# Editing a minibinder against ribonuclease VapC

Target, ribonuclease VapC: MRLLLDTNVLSEVTRPRPDAHVLQWLDDLDEDRSFISVVSIAEIRRGVALMESGRKRDALAEWLAQDLPQRFEQRVIPVDQAVAITWGDLMGLAKRSGRGLSSMGGLIAATAIAHDLTLATRNIKDFESLGIELVDPWIERP

Starting binder: PREGETPEERRERRKREKENRKKLKEKLDELMEEHGVSDDDEEANMYKRLLGYWGSRAAEPTEEALEDFLEFIQ

Backbone model:
Amino acid sequence: MRLLLDTNVLSEVTRPRPDAHVLQWLDDLDEDRSFISVVSIAEIRRGVALMESGRKRDALAEWLAQDLPQRFEQRVIPVDQAVAITWGDLMGLAKRSGRGLSSMGGLIAATAIAHDLTLATRNIKDFESLGIELVDPWIERP
Amino acid sequence: PREGETPEERRERRKREKENRKKLKEKLDELMEEHGVSDDDEEANMYKRLLGYWGSRAAEPTEEALEDFLEFIQ
Repeated sequence: MRLLLDTNVLSEVTRPRPDAHVLQWLDDLDEDRSFISVVSIAEIRRGVALMESGRKRDALAEWLAQDLPQRFEQRVIPVDQAVAITWGDLMGLAKRSGRGLSSMGGLIAATAIAHDLTLATRNIKDFESLGIELVDPWIERP
Repeated sequence: PREGETPEERRERRKREKENRKKLKEKLDELMEEHGVSDDDEEANMYKRLLGYWGSRAAEPTEEALEDFLEFIQ
């Protein structure tokens, strides 16, 4: 199974009281078959930018700039032409269907579609019926 | 990426990586205790999780990770 980790899965470890089931799921993850999108990096960086100055902000900023990219290397998926075209199609379909898919969520979904990845996410309902295989780490047994 | 890796080699690598994460976590817990940091300290526990789950995948325990954590809790 090749997984795209949604931003909420990637960042669960940064929460004050992370879900123990999710932490176990991450501990058992076959990381070499797991991917992240540059969109998730952007979302986390925005969160860091909104934080007050302090040691927590600095640690997260350094981790995001150094450790995370080095950890994933080629498993960080850019928004390339294939993803961009897929996104346009997806957002058009969502609008015609009256769905409230966000731009950033749409880019995550488009990345999963373009790269034939299963999306690991807390927000299953946001992505249902979009032709994406989904896993919810908060519910799924590792 | 681990091209050319056999299924058996992959299993051994994953086992070793999991053991290395456990050893790092134990060392960080020791540093917290040695410096009087409560095991309920949210920021210290958050940084410990960052280093354990999403830190560098260096083959050896990373001195840089230990130094960064030590600076954080002091």

All structures and binding effects here were predicted by computer, and none should be taken as an experimental result.

## Trial 1: Leu50Val

Leu50Val probably left the binder holding the target more tightly. In the binder's second helix, Leu50 had rested against the target's Leu60 and Trp63, while the shorter valine touched only Trp63. Elsewhere, binder Lys25 formed a salt bridge with target Asp27 as Arg21 lost its own, and binder Asp41 paired with target Arg55. A more compact hydrophobic side chain may have let the helix settle better against the target. This design became the baseline.

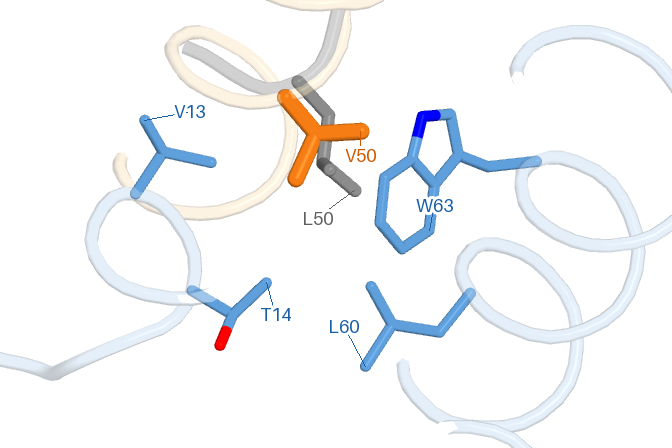
Leu50Val beside target Val13, Thr14, Leu60 and Trp63, with the old side chain in gray, the new one in orange and target residues in blue. These views use one predicted model apiece and draw its polar contacts as dashes; a bond that most other predictions lack is treated as absent in the text.

## Trial 2: Trp54Tyr

Against the baseline, Trp54Tyr likely lost on binding. Trp54, at the end of the second helix, had sat in a hydrophobic pocket lined by the target's Leu5, Leu10, Val13, Leu26, Trp63 and Phe72, with a hydrogen bond to the Leu10 backbone. Tyrosine kept much of that packing and picked up Leu68, but lost Leu5, Leu26 and the hydrogen bond. Its single ring was presumably a poorer fit than the larger indole, so Trp54 stayed.

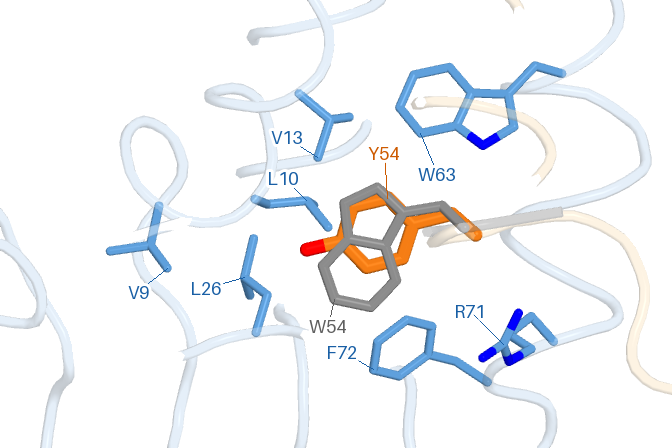
Trp54Tyr among target Val9, Leu10, Val13, Leu26, Trp63, Arg71 and Phe72.

## Trial 3: Phe72Gln

The Phe72Gln edit seemed to hurt predicted binding badly. The binder's own Phe72, in its third helix, had lain against the target's Arg55, Lys56 and Ala59. Glutamine preserved the backbone hydrogen bond to Arg55 but none of the packing. Arginine and lysine have long hydrocarbon stems that can support an aromatic ring, and a polar amide was probably a poor cover for that surface. The edit was dropped.

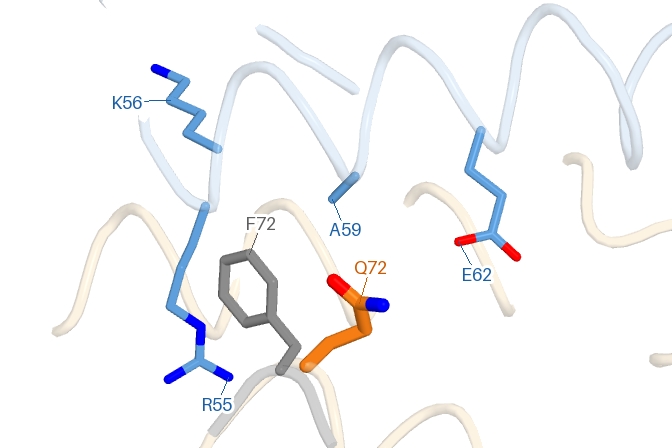
Phe72Gln near target Arg55, Lys56, Ala59 and Glu62.

## Trial 4: Glu42Asp

Glu42Asp had essentially no effect on predicted binding. At the start of the binder's second helix, Glu42 had only grazed the target's Pro16, and aspartate instead made a salt bridge with Arg17 in the same loop. Charge pairs at the edge of an interface compete with water, which may be why this one brought no clear gain. The baseline kept Glu42.

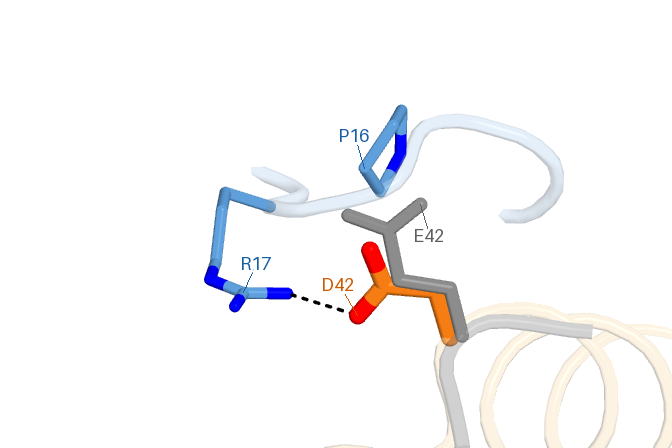
Glu42Asp next to target Pro16 and Arg17.

## Trial 5: Tyr47Val

Tyr47Val probably loosened the binder's hold on the target. Tyr47 had extended from the second helix to pack against the target's Ala59, which valine could hardly reach. The salt bridges from binder Asp41 and Glu43 to target Arg55 also disappeared. Lost reach could account for some of the decline, though the nearby charge pairs may have mattered too. Tyrosine was retained.

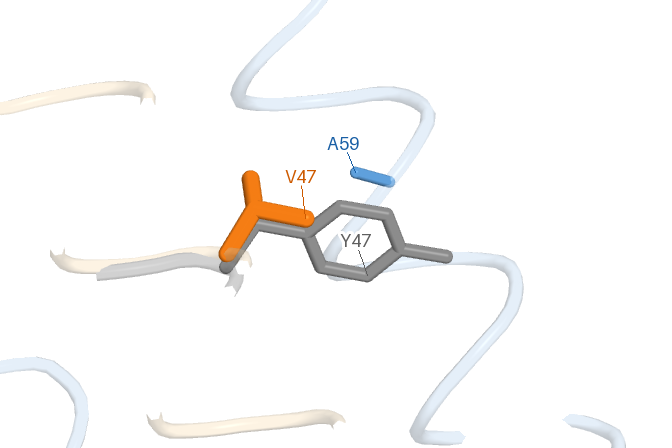
Tyr47Val opposite target Ala59.

## Trial 6: Arg13Lys

Arg13Lys likely tied with the baseline on binding. From the binder's first helix, arginine had formed a salt bridge with the target's Asp32, and lysine did the same. Either long, positive side chain apparently suited this acidic loop. With nothing gained, the edit was not carried forward.

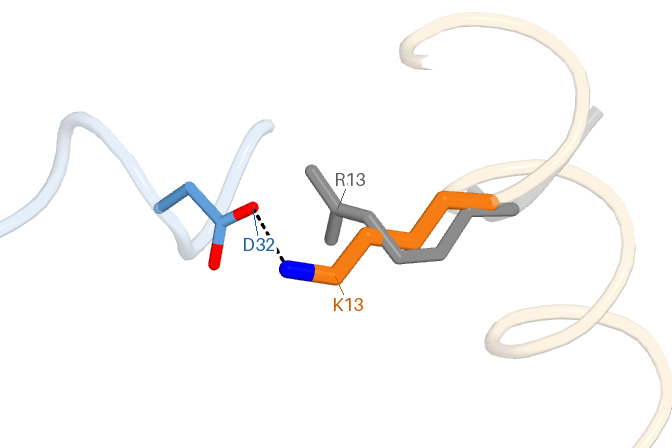
Arg13Lys beside target Asp32.

## Trial 7: Tyr47Phe

In the predictions, Tyr47Phe seemed to hurt. Phenylalanine kept the packing on target Ala59 and added Trp63, so the local contacts did not explain the loss. Farther away, binder Arg10 lost its salt bridge to target Asp30, while Arg14 gained one to Asp32.

Since valine had also fallen short, an aromatic ring alone was evidently not enough at position 47. The hydroxyl may have been useful, although it had no identified hydrogen bond to the target. Tyr47 stayed.

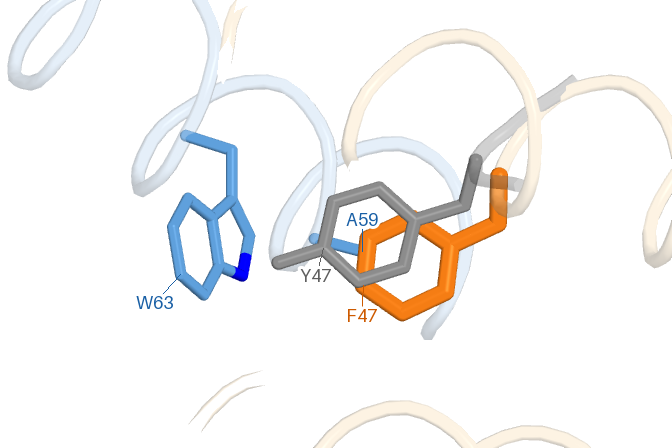
Tyr47Phe with target Ala59 and Trp63.

## Trial 8: Arg57His

Arg57His made no real difference to modelled binding. In the loop after the binder's second helix, Arg57 had paired with target Asp32 and leaned on Arg71, but it also sat near the like-charged Arg75. Histidine, usually neutral, kept the Arg71 packing and shed both the attraction and the repulsion. Those effects may have roughly cancelled, and the baseline was unchanged.

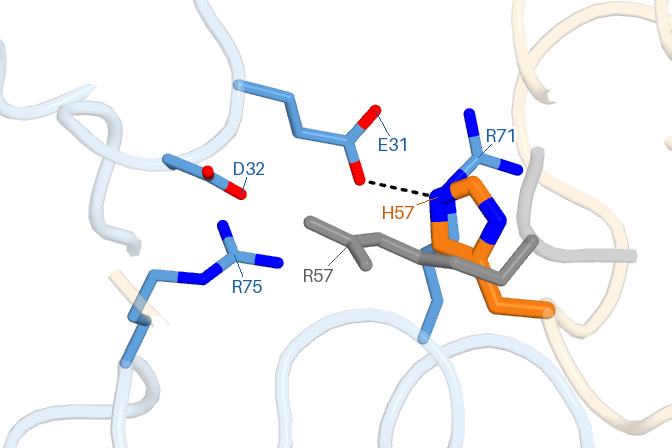
Arg57His near target Glu31, Asp32, Arg71 and Arg75.

## Trial 9: Lys18Met

Lys18Met probably left the binder holding the target about as tightly as before. Lys18, in the first helix, had made a salt bridge with target Asp28, whereas the uncharged methionine merely brushed Asp27. That bridge appeared dispensable, perhaps because neighboring basic residues still engaged the same acidic stretch. Lysine remained in the baseline.

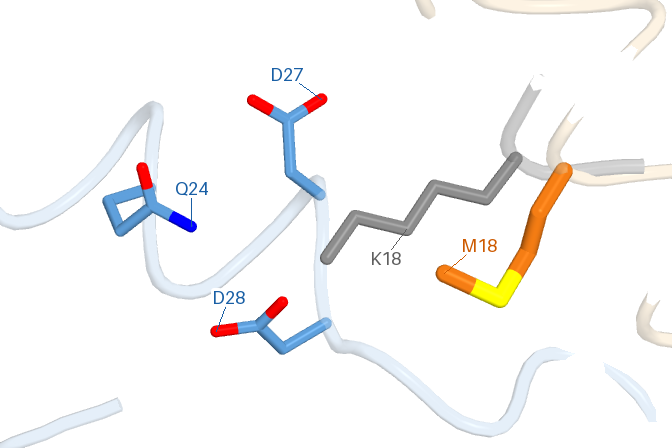
Lys18Met alongside target Gln24, Asp27 and Asp28.

## Trial 10: Trp54Glu

Against the baseline, Trp54Glu likely lost on binding by a wide margin. The variant could not be placed reliably on the target, so its contacts were unknown. Tryptophan had filled the pocket around the target's Leu10, Val13, Leu26 and Trp63. Glutamate would leave much of that space empty and bury a charge among nonpolar groups, a plausible reason for a larger loss than with tyrosine. The edit was discarded.

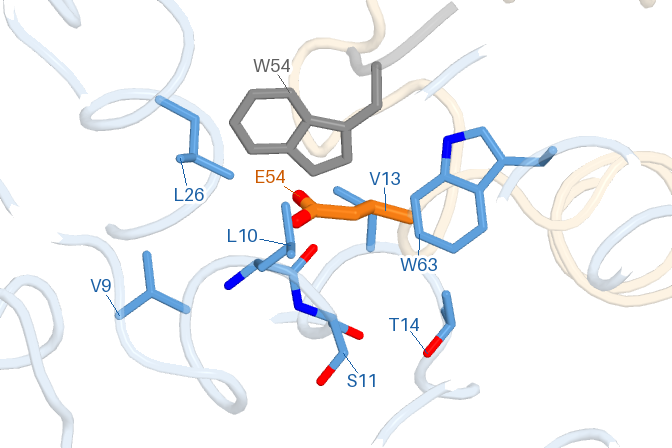
Trp54Glu, with the variant laid onto the earlier design's pose, among target Val9, Leu10, Ser11, Val13, Thr14, Leu26 and Trp63.

## Trial 11: Arg49Met

The Arg49Met edit seemed to do severe harm to predicted binding. From the binder's second helix, Arg49 had hydrogen-bonded to the backbone of target Val13 and Arg15 and rested on Pro18. Methionine lost those interactions and packed against Val13 and Leu23 instead. Binder Arg10 and Arg14 also lost their salt bridges to target Asp30.

Backbone carbonyls exposed where a helix gives way to a loop tend to favor a nearby positive charge, which methionine could not supply. Arg49 was kept.

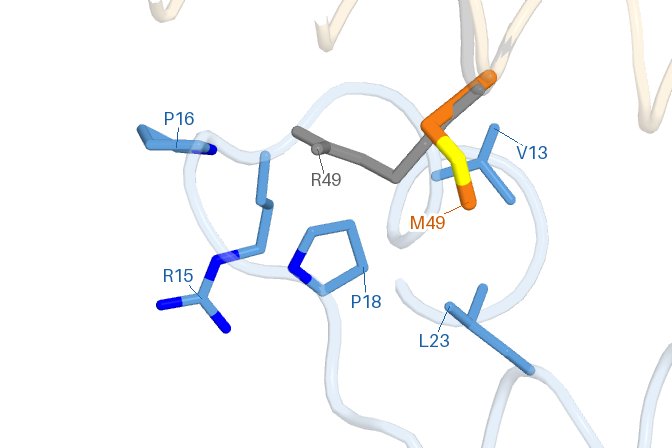
Arg49Met beside target Val13, Arg15, Pro16, Pro18 and Leu23.

## Trial 12: Arg49Lys

Arg49Lys had no appreciable effect on predicted binding. Lysine kept the packing on target Pro18 but, like methionine, lacked arginine's hydrogen bonds to the Val13 and Arg15 backbone. Those particular bonds therefore looked optional. The feature that arginine and lysine shared, and methionine lacked, was a positive charge, making that the likelier requirement. The baseline retained arginine.

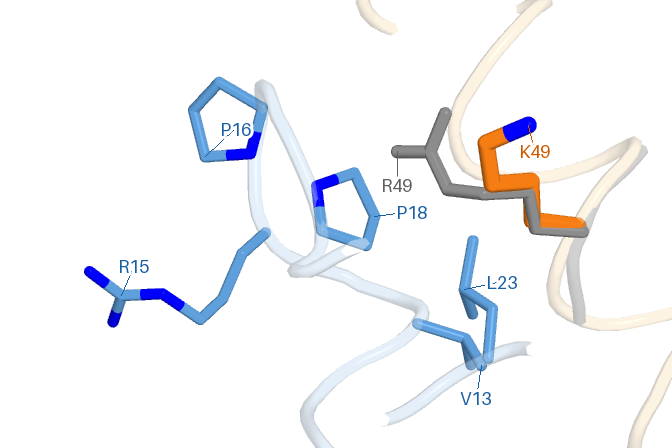
Arg49Lys beside target Val13, Arg15, Pro16, Pro18 and Leu23.

## Trial 13: Pro1Met

Pro1Met probably left binding just as tight as in the baseline. At the binder's N-terminus, proline had made only glancing contact with target Asp32 and Arg33. Methionine reached farther and packed against the target's Arg2, Arg33 and Phe35. Chain ends are often mobile, so this extra contact may have been too loosely held to help. It was not adopted.

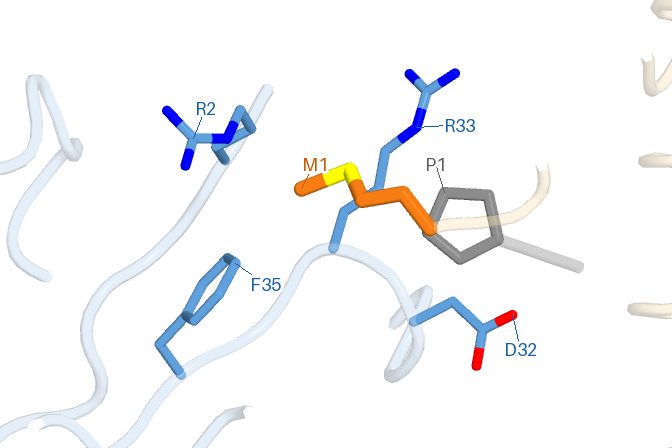
Pro1Met near target Arg2, Asp32, Arg33 and Phe35.

## Trial 14: Lys25Arg

Lys25Arg likely beat the baseline on binding. Lys25, in the binder's first helix, had formed a salt bridge with target Asp27, and arginine preserved it. Around it, binder Arg21 regained its bridge to Asp27 and Lys18 packed against that same residue, while Tyr53 lost contact with target Leu26.

Arginine's broad guanidinium group offers a carboxylate more hydrogen-bonding options than lysine's amine, and it may have helped organize this cluster. The design carrying Leu50Val+Lys25Arg became the baseline.

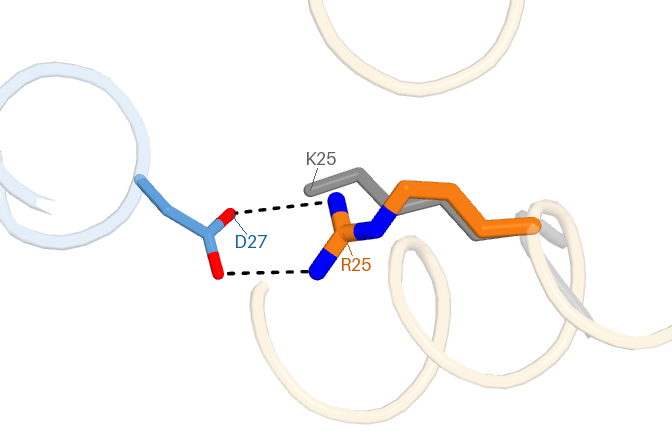
Lys25Arg facing target Asp27.

## Trial 15: Val50Ala

The Val50Ala edit seemed to hurt modelled binding. Alanine still touched the target's Trp63, as valine had, and gained a backbone hydrogen bond to it. However, binder Met46 lost its packing on target Lys56, and Asp41 and Glu43 lost their bridges to Arg55, with Glu43 pairing with Lys56 instead.

Together with the leucine result, this suggested a preferred size at position 50: leucine may have been too bulky and alanine too small to seat the helix well. Valine stayed.

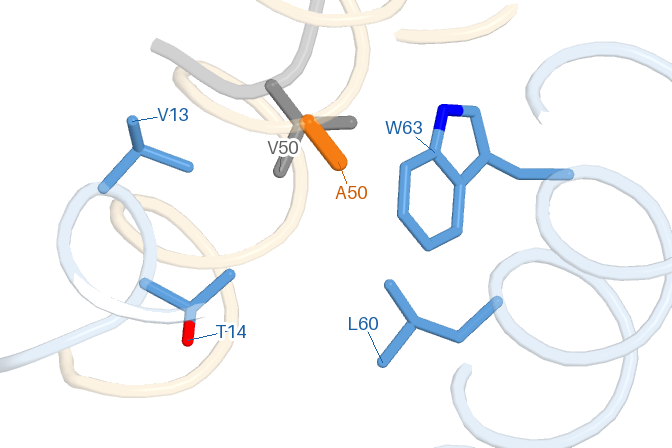
Val50Ala near target Val13, Thr14, Leu60 and Trp63.

## Trial 16: Trp54Tyr

Trp54Tyr, now made on the baseline containing Arg25, was again predicted to weaken binding. Tyrosine packed against the target's Leu10, Val13, Trp63 and Arg71, but lost Leu5, Leu26 and Phe72, along with the hydrogen bonds involving Leu10 and Trp63. The adjacent binder Gly55 also lost its backbone hydrogen bond to target Arg71. The same outcome in both backgrounds supported a preference for the full indole ring, and Trp54 was kept.

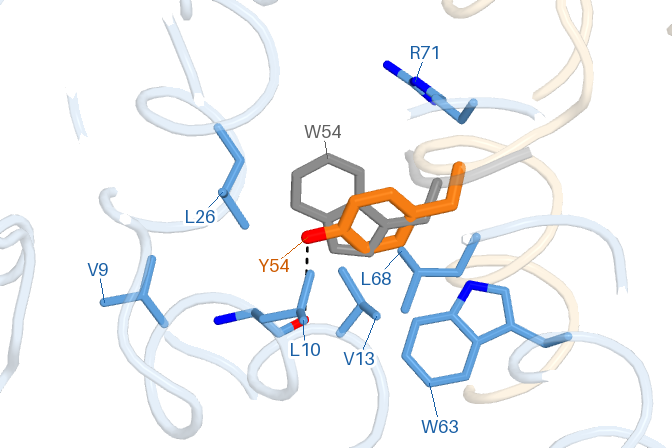
Trp54Tyr among target Val9, Leu10, Val13, Leu26, Trp63, Leu68 and Arg71.

## Trial 17: Arg14Tyr

Arg14Tyr probably left the binder attached less tightly. From the first helix, Arg14 had packed against and salt-bridged target Asp30 while hydrogen-bonding to the Asp28 backbone. Tyrosine lay against Glu31 and Asp32 instead, and the bridges from binder Arg10 to Asp30 and Arg13 to Asp32 vanished too. A neutral ring facing this acidic loop seemed to unsettle the surrounding charge network, so the edit was dropped.

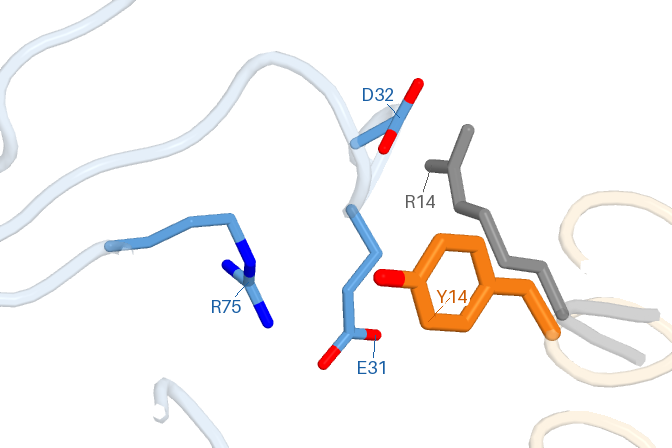
Arg14Tyr, with the old binder laid onto the new pose, near target Glu31, Asp32 and Arg75.

## The final design

The best design overall carried Leu50Val+Lys25Arg. It was predicted to bind far better than the starting design, and its interface was modelled with confidence.

Final binder: PREGETPEERRERRKREKENRKKLREKLDELMEEHGVSDDDEEANMYKRVLGYWGSRAAEPTEEALEDFLEFIQ

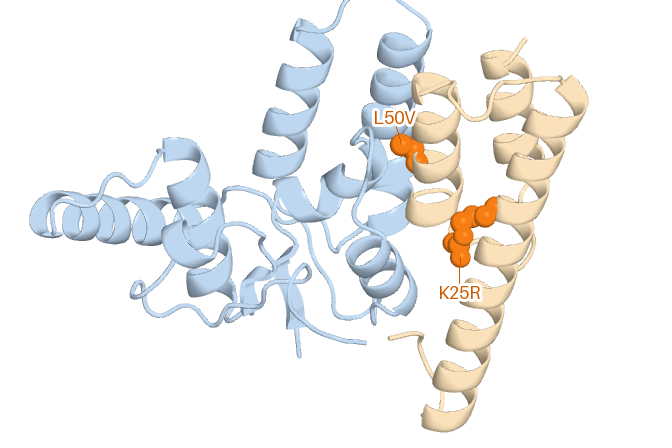
The whole final complex, with the target in pale blue, the binder in pale orange and the side chains changed from the start as orange spheres.

## What VapC wants from a binder

The predictions favored a closely fitted hydrophobic center, with binder Trp54 filling the pocket around the target's Leu10, Val13, Leu26 and Trp63, and a medium-sized valine at position 50. Beside it, they favored binder Tyr47 over target Ala59 and binder Phe72 across the target's Arg55, Lys56 and Ala59. Binder Met46 and Tyr53 also packed against the target, but were never varied.

Positive charge was preferred at binder position 49, where arginine or lysine served, and facing the target's acidic stretch from Asp27 to Asp32. There, arginine did better than tyrosine at binder position 14 and better than lysine at 25. Positions 1, 13, 18, 42 and 57 tolerated the substitutions tried.

The edits to avoid, by these predictions, were above all an acid at 54, a polar amide at 72 and an uncharged replacement at 49. Shrinking Trp54 or Val50 and replacing Tyr47 or Arg14 were also disfavored, and extra contacts at the rim did not by themselves improve predicted binding.